# Substitutions in a nanobody modelled against a CopY family regulator

The target was a CopY family transcriptional regulator from Eubacteriales: MGNNDNIKRLPDAELEIMKELWAAGEPLTRPQLEQRLARKSWTSTTLLALLARLESKGFVSRQKQGKGYLYAAAVTRQEYLPVESRSALGRMFGGSARNLVAALAETHALSDTDIDELAAYLEQLRRKG

The starting nanobody, numbered sequentially along its chain: QVQLQESGGGLVQAGGSLRLSCTVSGRTGKYSWSGWFRQAAGKGREFVAAMNRSGELRYHTDSVKGRFTISKDSAKNTMYLQMNSLKPEDTAVYYCAHLQKPGNPFTSESYDNWGQGTQVTVSS

Predicted starting complex, target first:
């Protein structure tokens, strides 16, 4: 409870590990994580250091299994997304959701379908109060 | 204070099934966990399964994976452990537990509230 009031955005390397844990949907061994993150070319030492940071921050829990460990997400992607969204909004767009949408539209990152879905969702939010 | 009450234990033949229930009363934390642990005679408590409050994260120990399923019914404030293909080595007292503060859901020491336990006995 108190930890989530103080949860900060993760550095990119740590977030990459979380993305793999979320995608797996199950605990992974260090070799399994290394295989999933092979494109990063991290040493085992680097991966272990990043996992230790995530564990200290409460994002990862490890379970002893034989001589090694299984690593599991302890924070869901849904729990993390608002942290990332607020950080991006505040840092790059001055807290303005309009400016974020405008930037996406300017780069053609919003399809007509995206616009329709956003409009419908915003109407739903207004009705809820 | 969270209070827990298990039910559903009993005697079953190997290969059979049981469903354990755990009713959770009191205010649970947003990032809390609920779990099942078991204790065979003369042994310590071992992790069986755990689930976060939303149910999005669900973890099972390897020896029960594919046979046991943790689930919940939020409307009834009840957590379940569906136990299929039971084996004699599954014989134990099964405890439900609640982890109110952030912590490691695999470790019994992290959990701050426990039920009284329900006996599961699997005969050959």

All structures and binding outcomes described here were predicted by computation, and none was measured in an assay.

## N104I

The N104I variant, altered in CDR3, was predicted to bind far more weakly than the starting design. Asn104 had rested against target Ser61 and hydrogen-bonded to the backbone of Arg62, both in a strand. With isoleucine, no reliable complex emerged. A branched hydrocarbon probably suited this polar site less well than a small amide.

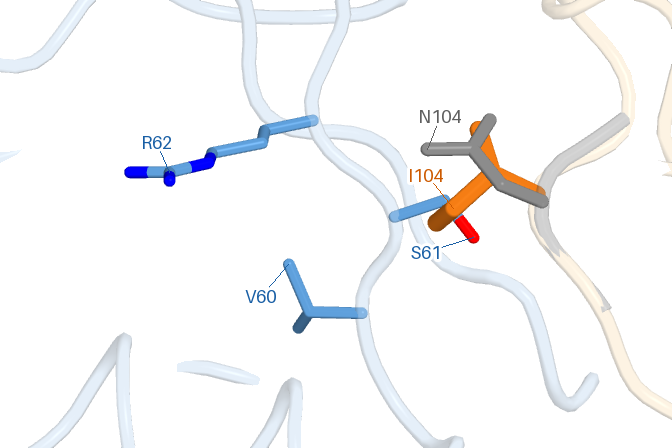
N104I overlaid on the earlier pose near Val60, Ser61 and Arg62, with the old side chain gray, the new one orange and target residues blue. The close-ups each come from a single predicted structure, whose polar contacts are dashed; some don't hold up in repeat predictions, and the text doesn't count them.

## Y31R

The modelled interface improved with Y31R in CDR1, and this variant became the current lead. Tyr31 had packed against target Asn4 and Glu79. Arginine instead lay along Asp5 and Ile7 in the N-terminal loop and hydrogen-bonded to the backbone of Gly58. Its reach, and its positive charge near an aspartate, may both have helped.

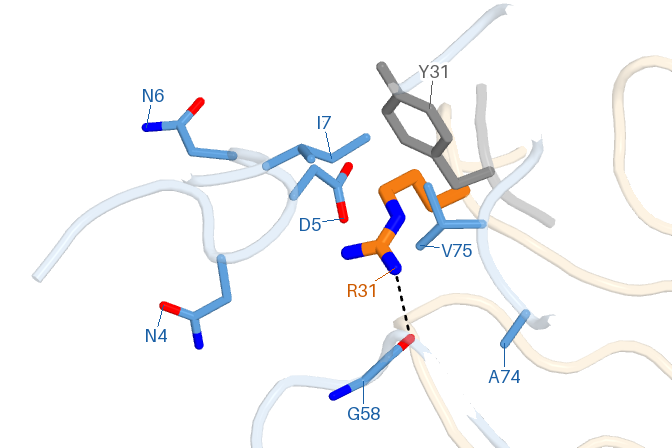
Y31R with target Asn4, Asp5, Ile7 and Gly58.

## Y59F

Predicted affinity was much lower after Y59F in CDR2. Tyr59 had packed against target Pro27 and Ala72 while hydrogen-bonding to the backbone of Ala73. Phenylalanine lacks only the hydroxyl, yet the variant could not be placed with confidence, suggesting that this polar group helped position the ring.

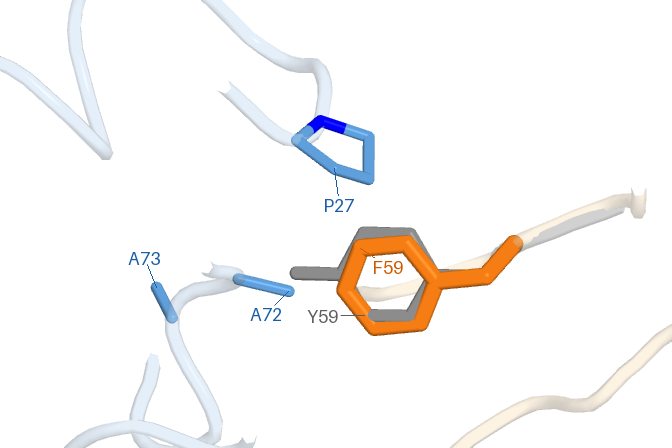
Y59F beside target Pro27, Ala72 and Ala73.

## E56H

E56H, also in CDR2, scored about level with the current lead and was not kept. Glu56 had touched target Thr76 and Gln78, whereas histidine only grazed Thr76. Elsewhere, binder Leu57 gained contact with target Val75, and binder Pro105 with target Ser61. The negative charge at position 56 appeared dispensable.

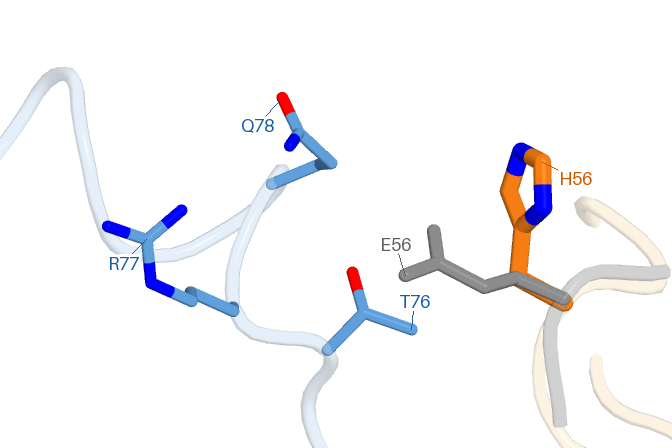
E56H near target Thr76, Arg77 and Gln78.

## R31E

With R31E, the nanobody was predicted to bind far more weakly. Arg31 had contacted target Asp5, Ile7 and the Gly58 backbone, and its replacement left no dependable binding arrangement. Unlike arginine or tyrosine, glutamate would bring a negative charge close to target Asp5 and Glu79, making repulsion a plausible cause.

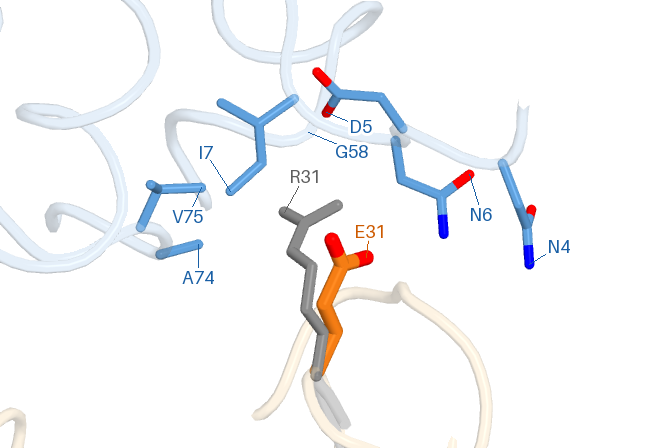
R31E among target Asp5, Ile7 and Gly58.

## Y59V and N104Y

Combining Y59V in CDR2 with N104Y in CDR3 made the modelled interface deteriorate sharply. Valine removed the ring and hydroxyl that had engaged target Pro27, Ala72 and Ala73, while tyrosine added bulk where Asn104 had met target Ser61 and Arg62. The resulting complex was too uncertain to interpret, and neither substitution could be blamed individually.

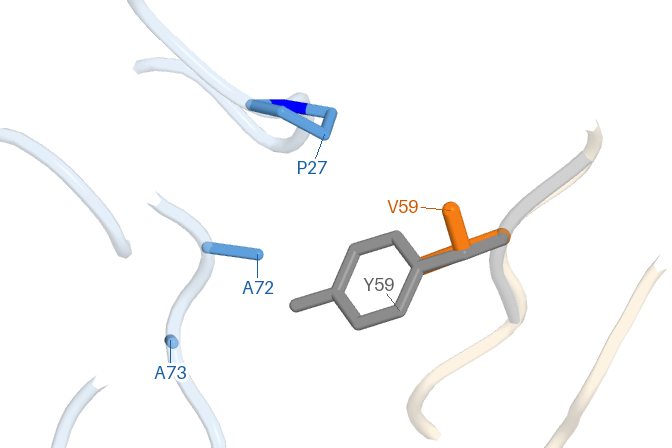
Y59V overlaid on the earlier pose, with target Pro27, Ala72 and Ala73.

## F106N

The CDR3 variant F106N scored far below the current lead. Phe106 had spread across target Ser61, Gln63 and Ala72, all strand residues. With asparagine, the nanobody found no convincing position on the target. A small polar side chain presumably could not cover the surface that the flat ring had buried.

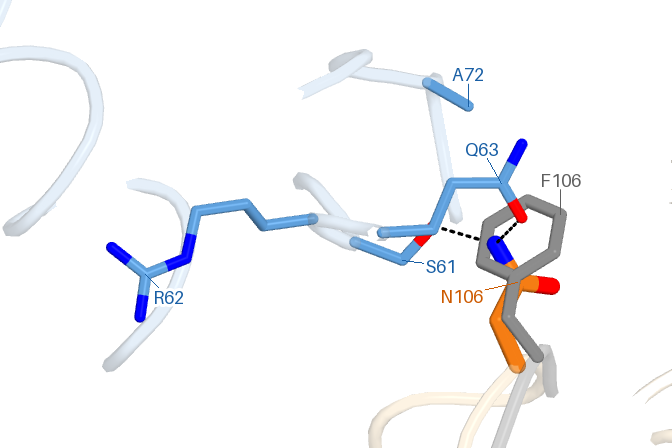
F106N against target Ser61, Gln63 and Ala72.

## L57I

L57I in CDR2 gave a much lower predicted affinity. Leu57 had packed against target Ala74 and Thr76, and the isoleucine variant had no trustworthy bound structure. The two side chains are similar in size and hydrophobicity, so branching closer to the backbone may have been the problem, although the contacts did not explain so large an effect.

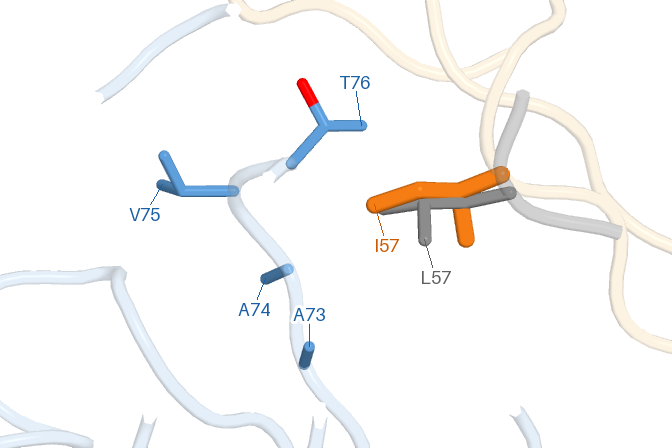
L57I along the target stretch from Ala73 to Thr76.

## F106Q

The modelled interface deteriorated severely with F106Q. The packing of Phe106 on target Ser61, Gln63 and Ala72 gave way to an uncertain placement of the whole nanobody. Glutamine is longer than asparagine but fared similarly, which pointed to a need for broad nonpolar surface rather than reach alone.

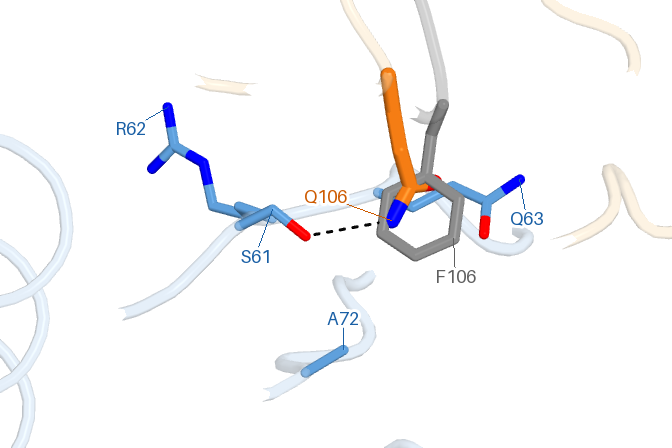
F106Q with target Ser61, Arg62, Gln63 and Ala72.

## E56N and F106Q

A variant carrying E56N and F106Q was predicted to bind far more weakly than the current lead. It replaced the glutamate touching target Thr76 and Gln78 as well as the ring covering Ser61, Gln63 and Ala72, and yielded no credible complex. F106Q alone had done comparable damage, so E56N offered no evident rescue, and its own effect remained unknown.

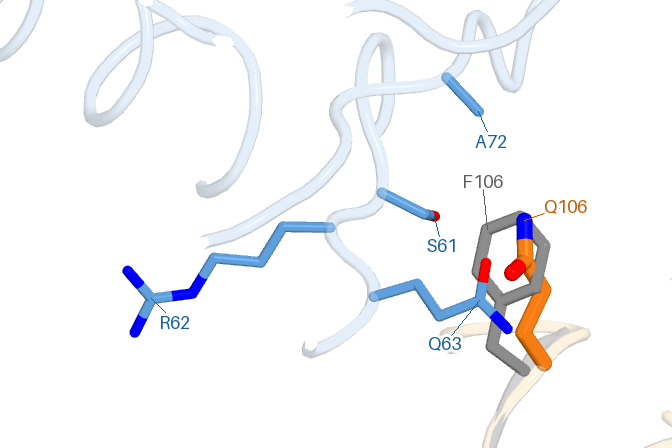
F106Q overlaid on the earlier pose near target Ser61, Gln63 and Ala72.

## P105I

Predicted affinity was higher with P105I in CDR3, so the current lead now carried both Y31R and P105I. Pro105 had only brushed target Ser61. Ile105 packed against that serine and hydrogen-bonded to it through the nanobody's backbone. Proline has no backbone NH to donate, so replacing it plausibly supplied a donor along with more packing surface.

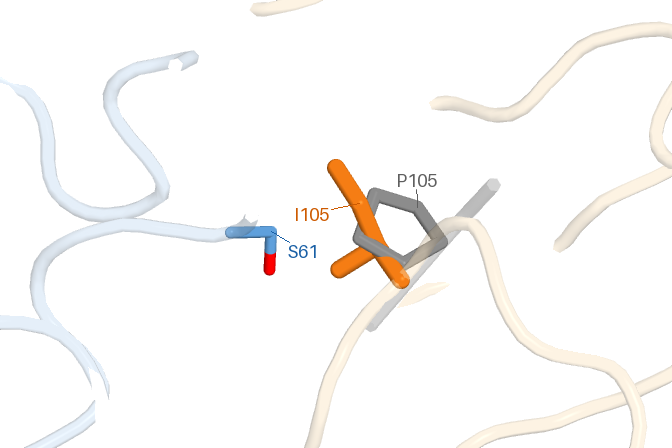
P105I next to target Ser61.

## L57P and I105F

Together, L57P in CDR2 and I105F in CDR3 left predicted affinity essentially unchanged, and neither was carried forward. Where Leu57 had packed on target Ala74 and Thr76, proline merely skimmed Thr76. Phe105 kept the packing and backbone hydrogen bond with target Ser61 and also reached Ala74.

Binder Arg31 gained contact with target Glu79, binder Asn52 met Thr76, and binder Trp33 hydrogen-bonded to the Ala74 backbone. Meanwhile, binder Glu56 lost Thr76 and binder Tyr59 lost its bond to Ala73. Gains may have offset losses, and neither Leu57 nor that Tyr59 bond was indispensable in this setting.

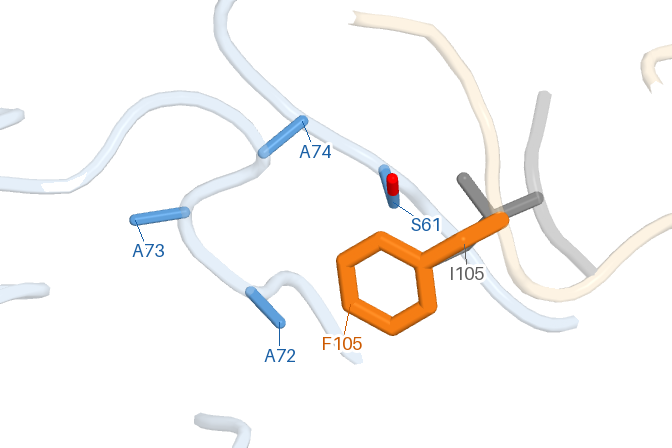
I105F with target Ser61, Ala72, Ala73 and Ala74.

## Y59S

Y59S scored far below the current lead. The contacts of Tyr59 with target Pro27, Ala72 and Ala73 were replaced by no well-defined interface. Serine retains a hydroxyl, but has no ring and much less reach. Considered alongside Y59F, this suggested that the site favored a ring and hydroxyl together.

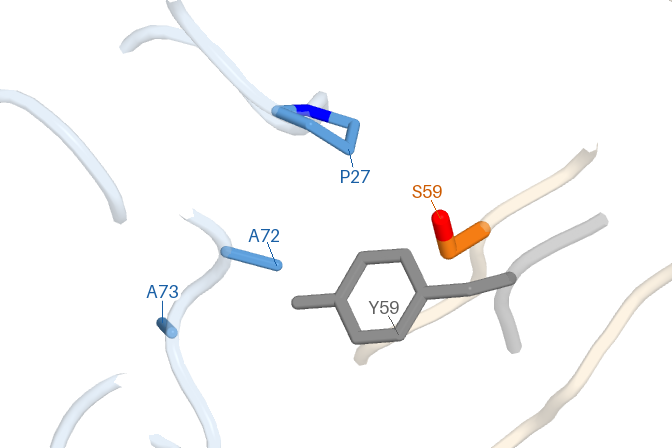
Y59S near target Pro27, Ala72 and Ala73.

## R31Y and G103M

The variant with R31Y in CDR1 and G103M in CDR3 was predicted to bind more tightly, and it became the current lead, retaining Ile105. Arg31 had engaged target Asp5, Ile7 and Gly58, whereas the restored tyrosine packed on Asn6, Ile7 and Glu79. Gly103 had scarcely touched target Ser61, but methionine reached Ser56, in a helix, and nearby Gly58.

Binder Trp33 gained a hydrogen bond to the backbone of target Ala74, and binder Pro102 packed on the same alanine. Binder Asn104 exchanged its bond to target Arg62 for one from its own backbone to Ser61. Flexible methionine may have filled space that glycine left empty, but neither substitution was tested alone in this background, so credit belonged to the pair.

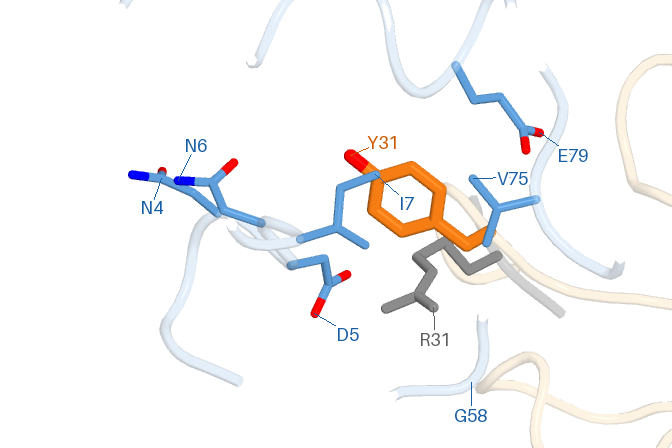
R31Y among target Asp5, Asn6, Ile7, Gly58 and Glu79.

## P102L

The modelled interface neither improved nor deteriorated appreciably with P102L in CDR3, and the current lead stood. Pro102 had packed on target Ala74 and Val75, while leucine made only glancing contacts with Asn4, Ile7, Lys57, Gly58 and Val75. Binder Met103 lost its packing on target Ser56 and Gly58. In return, binder Tyr59 packed on Ala73, and binder Asn104 traded its backbone bond to Ser61 for packing there and a bond to Arg62. The loop seemed to have two comparably favorable arrangements.

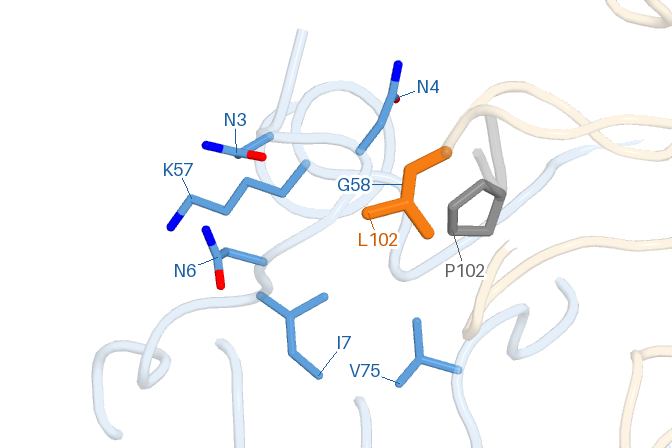
P102L near target Asn4, Ile7, Lys57, Gly58 and Val75.

## N52I

After N52I in CDR2, predicted affinity was far lower. Asn52 had hydrogen-bonded to target Glu79, in a helix. Isoleucine packed on Thr76 instead, and the nanobody shifted on the target. Binder Tyr31, Leu57 and Met103 lost their respective contacts with target Ile7, Ala74 and Ser56. New packing of binder Glu56 on Gln78, and of binder Tyr59 on Glu26 and Ala73, did not compensate. The small amide had probably helped set the nanobody's orientation.

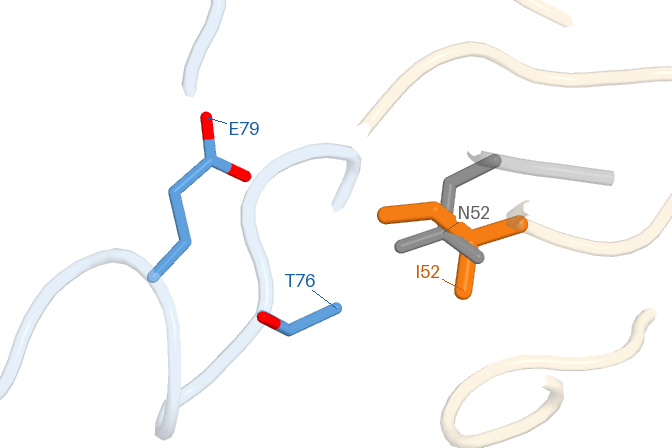
N52I between target Thr76 and Glu79.

## S54G and P102L

S54G in CDR2 combined with P102L scored about the same as the current lead, and the pair was not adopted. Neither serine nor glycine at position 54 made a persistent target contact. Leu102 packed on target Ile7 in place of proline's contacts with Ala74 and Val75. As with P102L alone, binder Met103 lost Ser56 and Gly58, and binder Asn104 returned to packing on Ser61 and bonding to Arg62. S54G therefore appeared to add little.

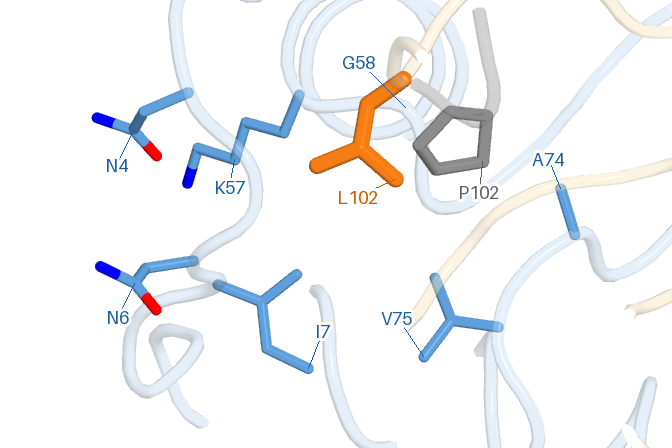
P102L with target Ile7, Gly58, Ala74 and Val75.

## The resulting design

The best design came from the variant with R31Y and G103M: QVQLQESGGGLVQAGGSLRLSCTVSGRTGKYSWSGWFRQAAGKGREFVAAMNRSGELRYHTDSVKGRFTISKDSAKNTMYLQMNSLKPEDTAVYYCAHLQKPMNIFTSESYDNWGQGTQVTVSS

Because position 31 had returned to tyrosine, it differed from the start only by G103M and P105I. It scored far above the starting design, and its interface was predicted with confidence.

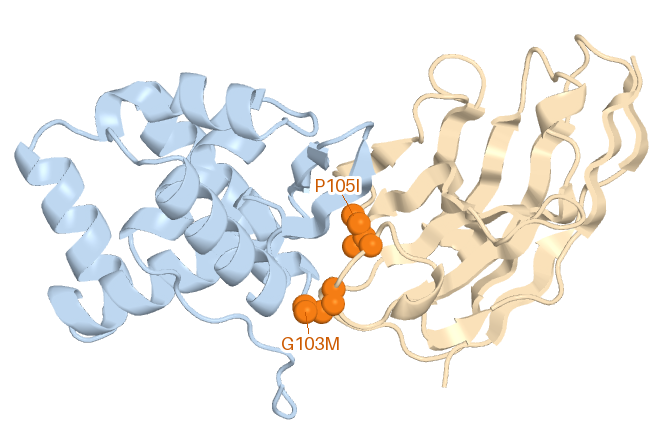
The whole final complex, with the target pale blue, the nanobody pale orange and the side chains that differ from the start as orange spheres.

## What the predictions favored on this target

The predictions favored a binder covering target Ser61 to Gln63 and Ala72 to Thr76, combining packing with hydrogen bonds to exposed backbone. On the nanobody, that meant the aromatic Phe106 across the strands and Tyr59, with both ring and hydroxyl, beside target Pro27 and Ala73. Small amides suited position 104 near target Ser61 and position 52 near Glu79. Binder Trp33 against Ala74 and framework Asp62 bonded to Gln65 also contributed contacts, but were never varied.

At position 105, the models preferred a hydrophobic residue with a free backbone NH beside target Ser61. Methionine at 103 was part of an improving pair, although its contacts could be lost without evident cost. Position 31 accepted tyrosine or arginine, and positions 54, 56 and 102 tolerated some change. Leucine remained the safest choice at 57, where proline was tolerated only in a test alongside I105F.

The predictions argued against a negative charge at 31, polar amides at 106, loss of either the ring or the hydroxyl at 59, and isoleucine at 52, 57 or 104.